Nanobody substitutions against an Amphi-Trp domain-containing protein

The target was an Amphi-Trp domain-containing protein from Pseudonocardiaceae, possibly a single domain of it: MTEQEFAMLVHEVAHEEAPRLFAIVEEYGEQESVRVAGYGVAFEDRAEVSSVEGGFHLSSQSAENARTLFELSSRSAGTRRAHVVWLDGAGSGVAG

The starting nanobody, numbered sequentially along its chain: EVQLVESGGGLVQAGGSLRLSCAASGRTSSIFQMGWFRQAPGKERTFVARIIPDFDATYYADSVKGRFTISRDNAKNTVYLQMNSLKPEDTAIYYCAADLTFSEDLEFAYWGQGTQVTVSS

The two are predicted to dock like this:
Amino acid sequence: MTEQEFAMLVHEVAHEEAPRLFAIVEEYGEQESVRVAGYGVAFEDRAEVSSVEGGFHLSSQSAENARTLFELSSRSAGTRRAHVVWLDGAGSGVAG
Amino acid sequence: EVQLVESGGGLVQAGGSLRLSCAASGRTSSIFQMGWFRQAPGKERTFVARIIPDFDATYYADSVKGRFTISRDNAKNTVYLQMNSLKPEDTAIYYCAADLTFSEDLEFAYWGQGTQVTVSS
Repeated sequence: MTEQEFAMLVHEVAHEEAPRLFAIVEEYGEQESVRVAGYGVAFEDRAEVSSVEGGFHLSSQSAENARTLFELSSRSAGTRRAHVVWLDGAGSGVAG
Repeated sequence: EVQLVESGGGLVQAGGSLRLSCAASGRTSSIFQMGWFRQAPGKERTFVARIIPDFDATYYADSVKGRFTISRDNAKNTVYLQMNSLKPEDTAIYYCAADLTFSEDLEFAYWGQGTQVTVSS
């Protein structure tokens, strides 16, 4: 196997095993404002989330479980709902 | 009414490991989450790690992620903090804390008396 072939294999393995990228967005009021609370990656059996403001990392079984926990933790601060927003491919947007 | 008792603190060299334990007693069936906080001399108490068993979820402060592991022994109502790759900046009094809810009070309701961890260079 050449170095070039091995480099391609490294790339292929990374793409085959890639998790899905997502954000947790907290909604305040009745559709008054939103804030990104965290960014994470979802594997088939777990999700790993880094908080934007809180300086913490959350490990849970899924993006939905992470969403629920963010919603619960921020309710007293005025969060009405938290949302999972999937970002895999979303940031490529319009060409240019 | 929940009582928390920490143990396992001590003196350890940088790069070493230590395991803290927190035993809960009293109305332990009401506990929603448990965790660890620490306070260095002259500084405010800061979050280290917590566990929410019903969600099989763990949280870690960024400063300890990858080095510390929180775990729970359901049979003993005991939470552990395994601390690896210790650094002098980890020197602090470590407090166990427990809370009966997550959403209403973001602050933990019950606290232990703390255990000293000292990491020497």

All structures and binding effects here are model predictions, and experiments might show something different.

Step 1. For Ala57→Asn/Leu106→Asn in the binder, the model expected binding to fall. The substitutions put polar amides in place of a small side chain in CDR2 and a hydrophobic one in CDR3, two of the nanobody's three binding loops. Neither the starting design nor the variant could be placed reliably on the target, so no contacts could explain the loss. The starting sequence remained the working design.

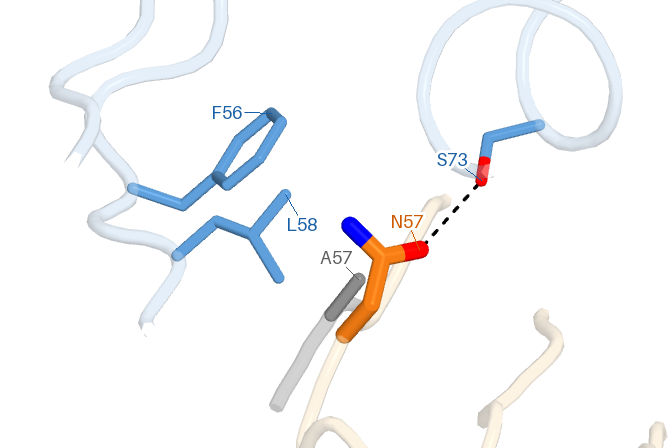
Ala57→Asn near target Phe56, Leu58 and Ser73, with the old binder laid onto the new pose; in close-ups the old side chain is gray, the new one orange and the target's residues blue. Throughout, dashed lines are the polar contacts of just the one model drawn; the discussion ignores those that don't recur across predictions.

Step 2. Phe55→Ile/Phe102→Ile, compared with the working design, produced looser predicted binding. CDR2 and CDR3 each exchanged a flat aromatic ring for a smaller, branched side chain that was still hydrophobic. The binder's position stayed uncertain, leaving no structural explanation, and the pair was dropped.

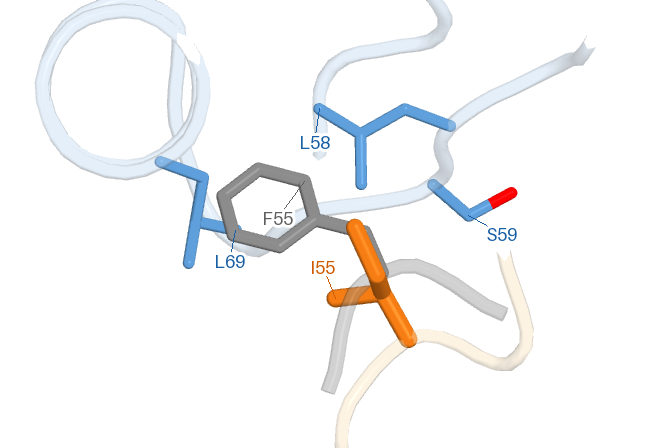
Phe55→Ile near target Leu58, Ser59 and Leu69, with the old binder laid onto the new pose.

Step 3. Asp56→Val/Tyr59→Asp/Leu106→Pro was assessed, and the predicted verdict was a loss. The binder's CDR2 gave up one negative charge and acquired another in place of a ring, while proline constrained the CDR3 backbone. With no trustworthy arrangement before or after, the cause could not be traced. The working design stood.

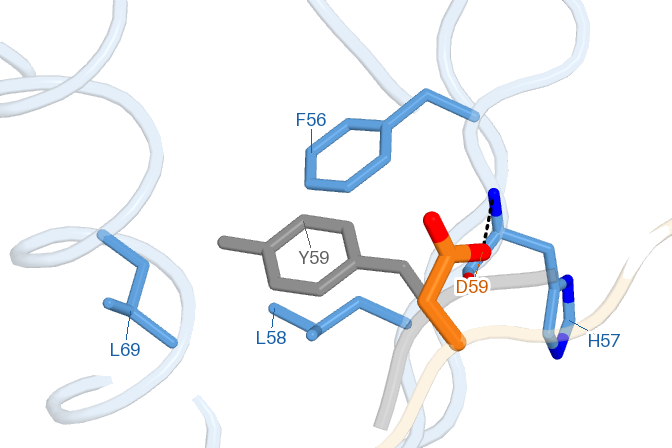
Tyr59→Asp with target Phe56, His57, Leu58 and Leu69.

Step 4. For Ile52→Val/Asp105→Gly, the model expected binding to rise sharply. The binder now settled into a defined position, with its Val52, in CDR2, just grazing Leu69 on a target helix. Its Gly105, in CDR3, made no consistent contact. Valine is one carbon smaller than isoleucine and may have let the helix approach, while glycine removed a charge and may have freed CDR3 to bend. Neither could be credited alone, and both entered the working design.

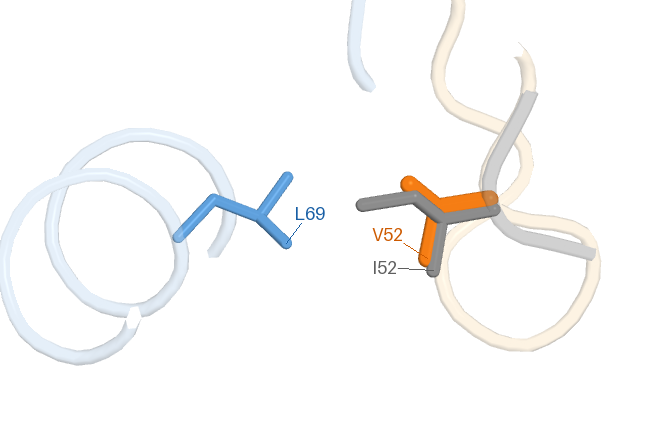
Ile52→Val with target Leu69.

Step 5. Phe55→Met/Thr58→Asn, both in CDR2, gave weaker predicted binding than the working design. The binder's Phe55 had rested against target Asn65, Thr68 and Leu69 on the helix, whereas methionine reached only the last two. Binder residue 58 kept its hydrogen bond to Ser59 on a target strand, which was understandable because that bond joined the two backbones and used neither side chain. A flexible methionine may have covered the helix less well than a rigid ring, although Asn58 could also have contributed. Neither substitution was kept.

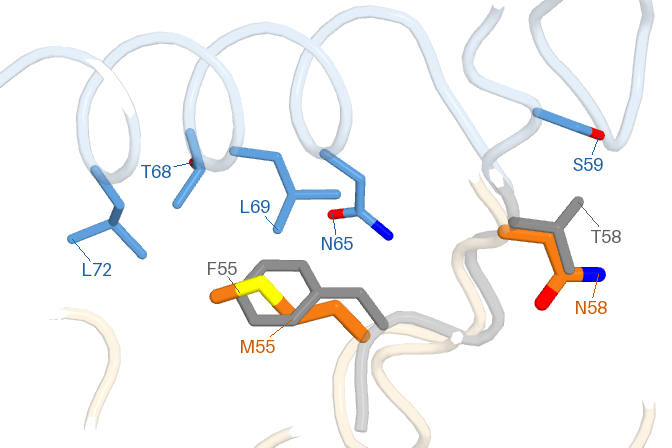
Phe55→Met/Thr58→Asn with target Ser59, Asn65, Thr68, Leu69 and Leu72.

Step 6. Phe55→Trp was tested alone, and the predicted verdict was a heavy loss. Phenylalanine had fitted against target Asn65, Thr68 and Leu69, but with tryptophan the model could no longer place the binder with confidence. Since both residues are aromatic, a ring alone was evidently not enough. The larger double ring probably did not fit the space beside the helix. The binder kept Phe55.

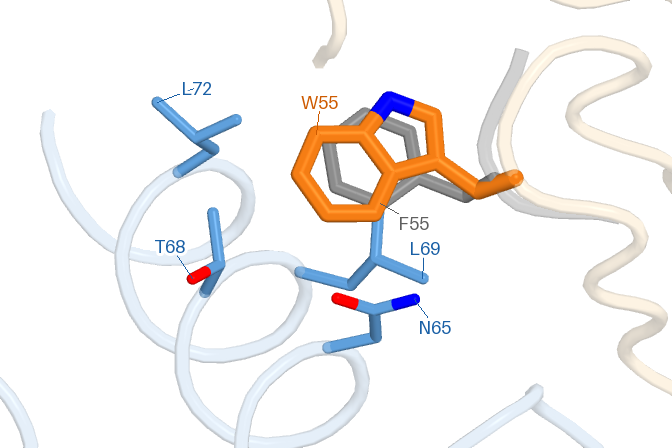
Phe55→Trp with target Asn65, Thr68, Leu69 and Leu72.

Step 7. For Phe102→Leu, the model expected binding to strengthen. This CDR3 residue lay against Leu69, Leu72 and Ser73 of the target helix both before and after, so any advantage presumably came from how well it fitted. Leucine is smaller and may have nested between the two target leucines more comfortably than a broad ring did. Because this was a single substitution, the gain could be assigned to it, and Leu102 joined the working design.

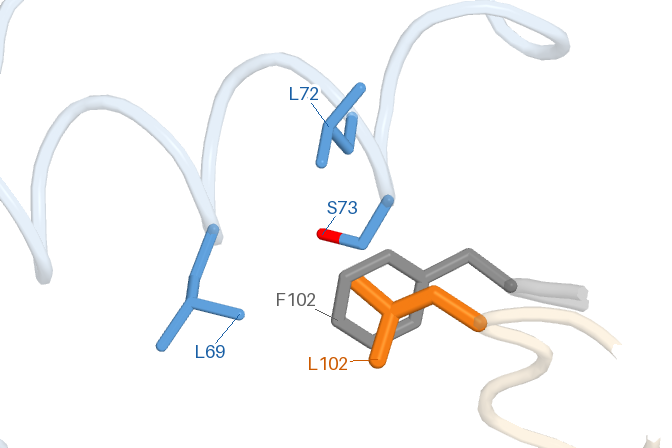
Phe102→Leu with target Leu69, Leu72 and Ser73.

Step 8. Leu106→Pro, set against the working design, produced about equivalent predicted binding. Neither side chain at this CDR3 position engaged the target consistently. Proline restricts the backbone and removes a hydrogen-bond donor, but the loop apparently accommodated that here. With nothing gained, Leu106 stayed.

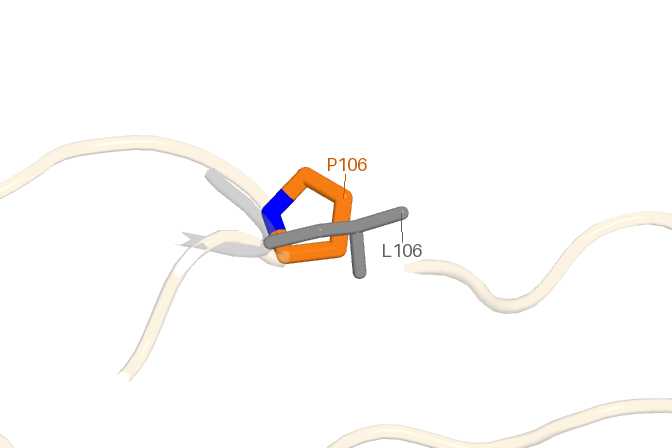
Leu106→Pro, with no target residue close enough to be drawn.

Step 9. Gln33→Ser/Glu104→Pro/Ala109→Asp was assessed, and the predicted verdict was a gain. The binder's Glu104, in CDR3, had pressed against target Ser73 and hydrogen-bonded to it, while proline only brushed Ser73 and Ser76. Binder positions 33, in CDR1, and 109, in CDR3, had no lasting contact in either form. The contacts thus did not explain the gain, though they showed that the hydrogen bond was dispensable in this combination. Proline may have stiffened the loop in a useful shape, or the other substitutions may have acted indirectly. All three were carried forward.

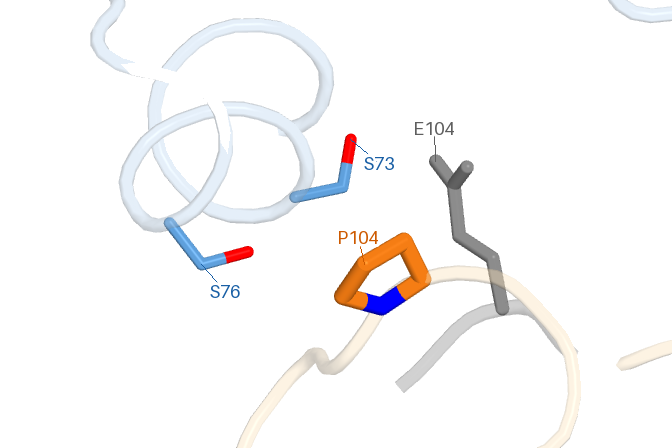
Glu104→Pro with target Ser73 and Ser76.

Step 10. For Leu102→Thr, the model expected binding to hold roughly level. The smaller, more polar threonine lost leucine's contacts with target Leu69, Leu72 and Ser73. Meanwhile the binder's Leu106 came against target Ser73, and its framework residue Asp62 came against target Phe56. These new contacts may have offset the loss, which illustrated how one substitution can alter the interface well beyond its own site. The working design retained Leu102.

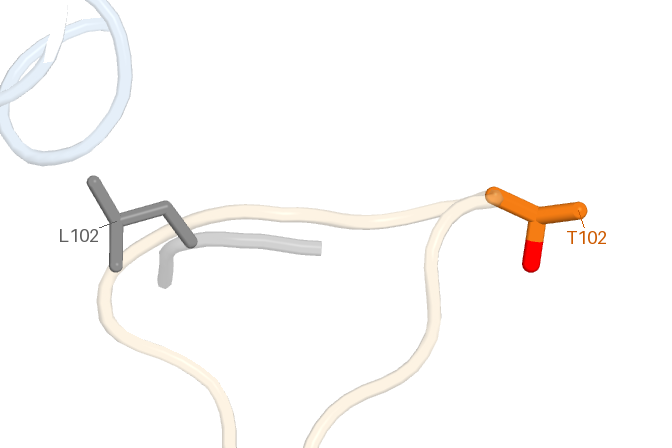
Leu102→Thr, with the old binder laid onto the new pose and no target residue close enough to be drawn.

Step 11. Leu100→Glu/Phe108→Trp, relative to the working design, produced tighter predicted binding. Neither CDR3 position touched the target consistently, before or after. The new contact appeared elsewhere, between the binder's Asp62 and Phe56 on the target strand. An added charge and a larger ring may have changed how CDR3 sat against the body of the nanobody, and so how the binder met the target. That remained an inference, especially as the same contact had appeared in step 10 without a net gain. The pair was adopted together.

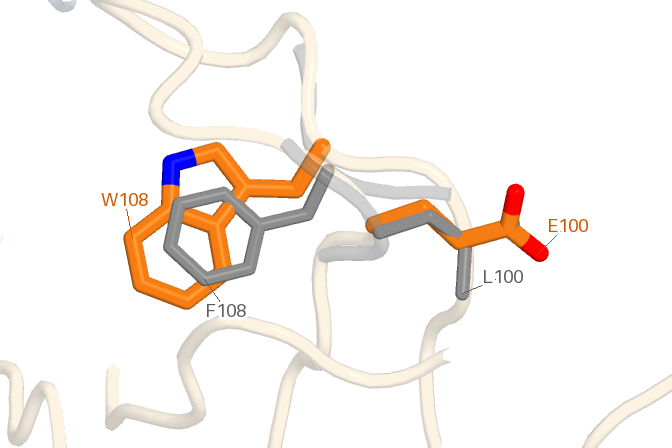
Leu100→Glu/Phe108→Trp, with no target residue close enough to be drawn.

Step 12. Tyr59→Asn/Leu102→Asn/Pro104→Arg was tried, and the predicted verdict was a large loss. The binder's Tyr59 had covered Phe56 and Leu58 on the target strand, while its Leu102 lay on the helix and its Pro104 skimmed Ser73 and Ser76. The variant had no dependable placement. Putting polar amides against both hydrophobic patches was a plausible cause, but the long, charged arginine could also have interfered. The working design was unchanged.

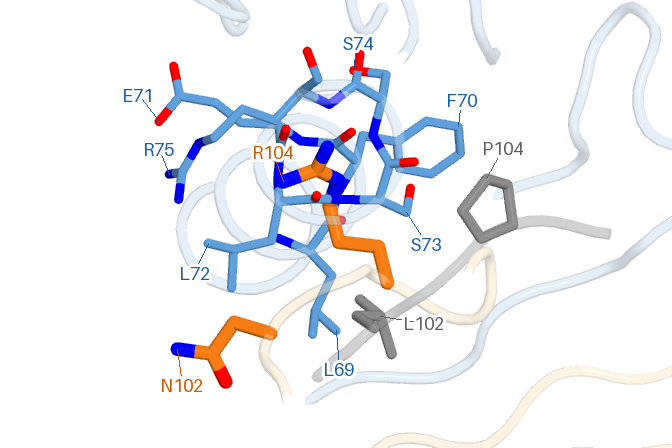
Pro104→Arg/Leu102→Asn near target Leu69 through Arg75, with the variant laid onto the earlier design's pose.

Step 13. For Ala57→Thr/Pro104→Ser, the model expected binding to drop steeply. The binder's Ala57 had contacted only target Ser60, whereas threonine reached Leu58, Ser60 and Leu69 and hydrogen-bonded to Ser60. Binder Ser104 kept a faint contact with target Ser73 but lost Ser76. The extra contacts therefore brought no predicted benefit in this pair. Threonine may have crowded the space between strand and helix, or serine may have loosened a loop that proline had held in shape. Both were discarded.

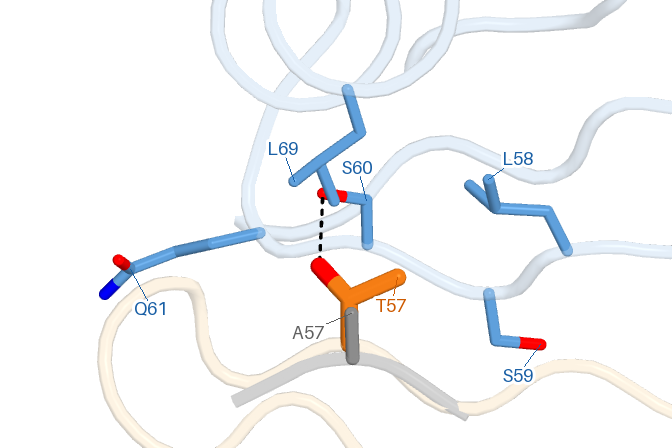
Ala57→Thr with target Leu58, Ser59, Ser60, Gln61 and Leu69.

Step 14. Val52→Thr/Thr58→Asn gave much looser predicted binding than the working design. The binder's Val52 had lightly met target Leu69, and its Thr58 had made the backbone bond to target Ser59, but the variant's position became uncertain. Threonine resembles valine in shape, with a hydroxyl replacing a methyl, and that polar group may have been unwelcome beside a leucine. Asn58 had preserved the backbone bond in step 5, yet that variant had also lost ground, so it could not be cleared. Neither was retained.

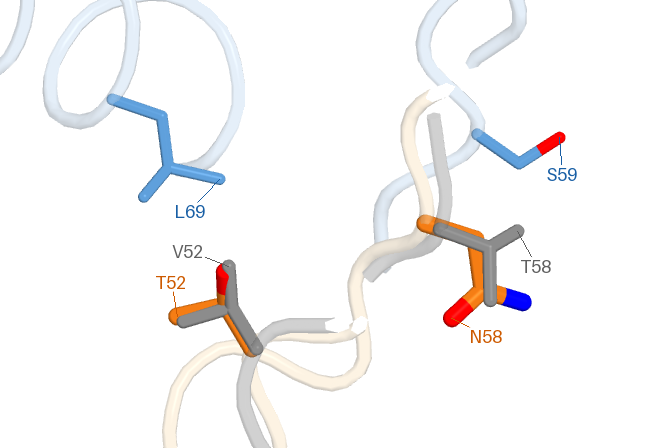
Thr58→Asn/Val52→Thr with target Ser59 and Leu69.

Step 15. Tyr59→His/Leu102→Phe was assessed, and the predicted verdict was a substantial loss. The model could no longer seat the binder reliably. Histidine offered a smaller, more polar ring where tyrosine had lain against target Phe56 and Leu58. Phenylalanine at binder position 102 undid the gain of step 7, but it had been compatible with a defined complex earlier, which suggested that His59 shared the responsibility. The working design stood.

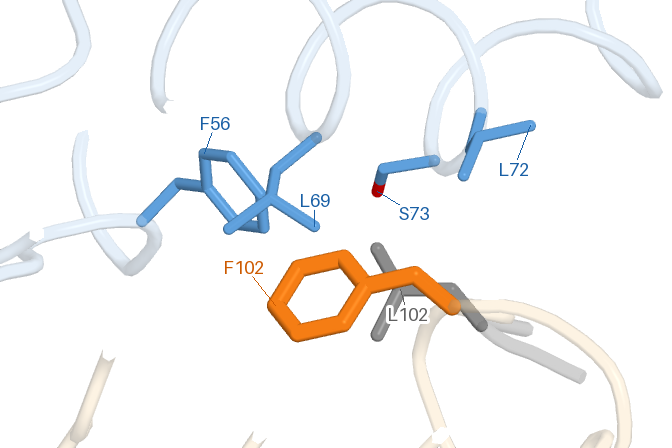
Leu102→Phe with target Phe56, Leu69, Leu72 and Ser73.

Step 16. For Phe55→Ser/Ala57→Val/Leu102→Phe, the model expected binding to fall a long way. Serine removed the ring that had met target Asn65, Thr68 and Leu69, valine added branched bulk beside target Ser60, and phenylalanine again replaced leucine against the helix. No reliable arrangement emerged. Too little side chain at one position and too much at the others could all have mattered, and none of the three was kept.

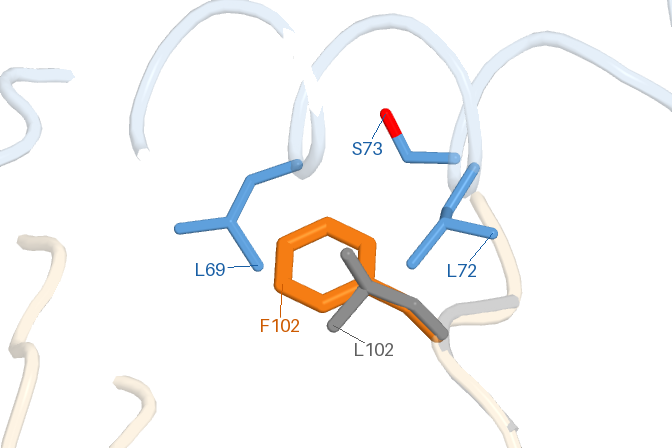
Leu102→Phe near target Leu69, Leu72 and Ser73, with the variant laid onto the earlier design's pose.

Step 17. Phe55→Thr/Tyr59→Thr/Leu102→Gln, compared with the working design, produced far weaker predicted binding. The binder's Phe55 and Leu102 had lain along the target helix and its Tyr59 on the strand, and all became polar, nonaromatic residues. The model found no convincing placement. Shedding so much hydrophobic surface probably left little to bury against the target's leucines and Phe56, though the individual effects could not be separated. The variant was set aside.

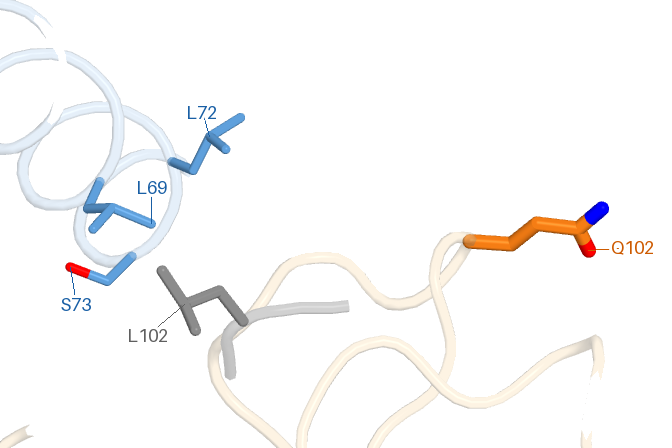
Leu102→Gln near target Leu69, Leu72 and Ser73, with the variant laid onto the earlier design's pose.

Step 18. Phe55→Met/Tyr59→Phe was tested, and the predicted verdict was a loss. This time the binder's Met55 kept contact with target Asn65, Thr68 and Leu69. Its Phe59 still met target Phe56 and Leu58 and also reached Leu69, and its Asp62 gained a hydrogen bond to the backbone of target Phe56. These contacts did not account for the decline. Methionine may have fitted less snugly than a ring, consistent with step 5, or the missing tyrosine hydroxyl may have mattered. Neither substitution was adopted.

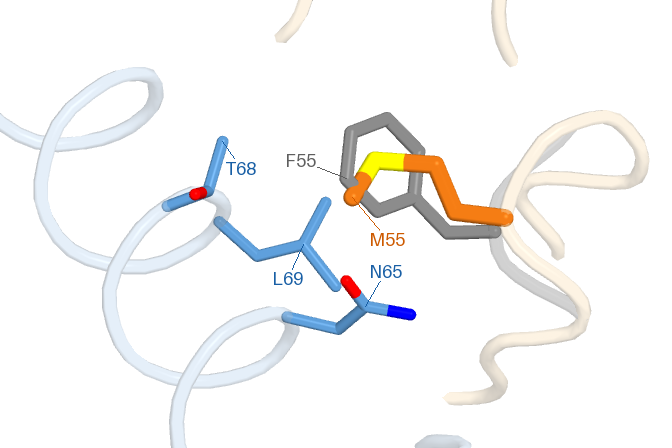
Phe55→Met with target Asn65, Thr68 and Leu69.

The best design overall came from step 11 and carried Gln33→Ser/Ile52→Val/Leu100→Glu/Phe102→Leu/Glu104→Pro/Asp105→Gly/Phe108→Trp/Ala109→Asp. It was predicted to bind far better than the starting nanobody, with a confidently modelled interface.

Its sequence was: EVQLVESGGGLVQAGGSLRLSCAASGRTSSIFSMGWFRQAPGKERTFVARIVPDFDATYYADSVKGRFTISRDNAKNTVYLQMNSLKPEDTAIYYCAADETLSPGLEWDYWGQGTQVTVSS

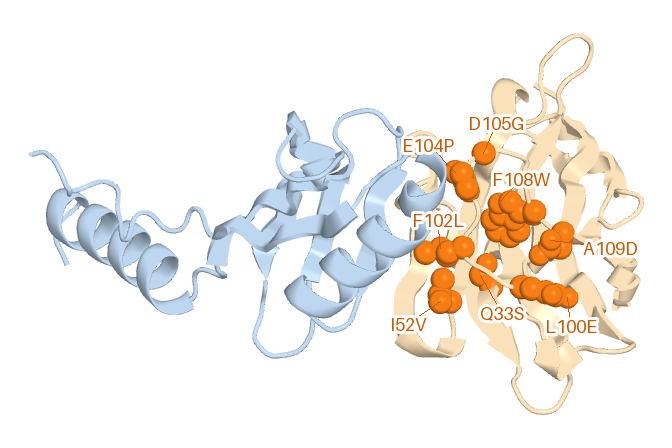
The whole final complex, with the target pale blue, the binder pale orange and the side chains that differ from the start shown as orange spheres.

The predictions favored a binder that paired with the target's strand while covering the neighboring helix. Backbone hydrogen bonds joined binder Thr58, Tyr60 and Asp62 to target Ser59, His57 and Gly55, respectively. Around them, binder Asp56 met target Gln61, Ala57 met Ser60, Asp62 met Gly55 and Phe56, and Lys65 met His57. CDR2 and the framework after it thus carried most of the interface, although the framework positions were never varied.

Among the binder's side chains, the model preferred phenylalanine at 55 against target Asn65, Thr68 and Leu69, and tyrosine at 59 against target Phe56 and Leu58. At 102 it favored leucine over phenylalanine against target Leu69, Leu72 and Ser73, while threonine was tolerated with contacts shifting elsewhere. Small, nonpolar residues at binder positions 52 and 57, threonine at 58, proline at 104 and glycine at 105 also belonged to the favored design, but their support came only from combined substitutions, as did that for Tyr59, Ser33, Glu100, Trp108 and Asp109.

The predictions argued most directly against enlarging binder Phe55 to tryptophan. They also disfavored variants that added bulk at 57 or made several of the hydrophobic contact residues polar at once. An extra contact or hydrogen bond was no guarantee of tighter predicted binding, and the model appeared to favor well-sized hydrophobic side chains around an intact backbone pairing.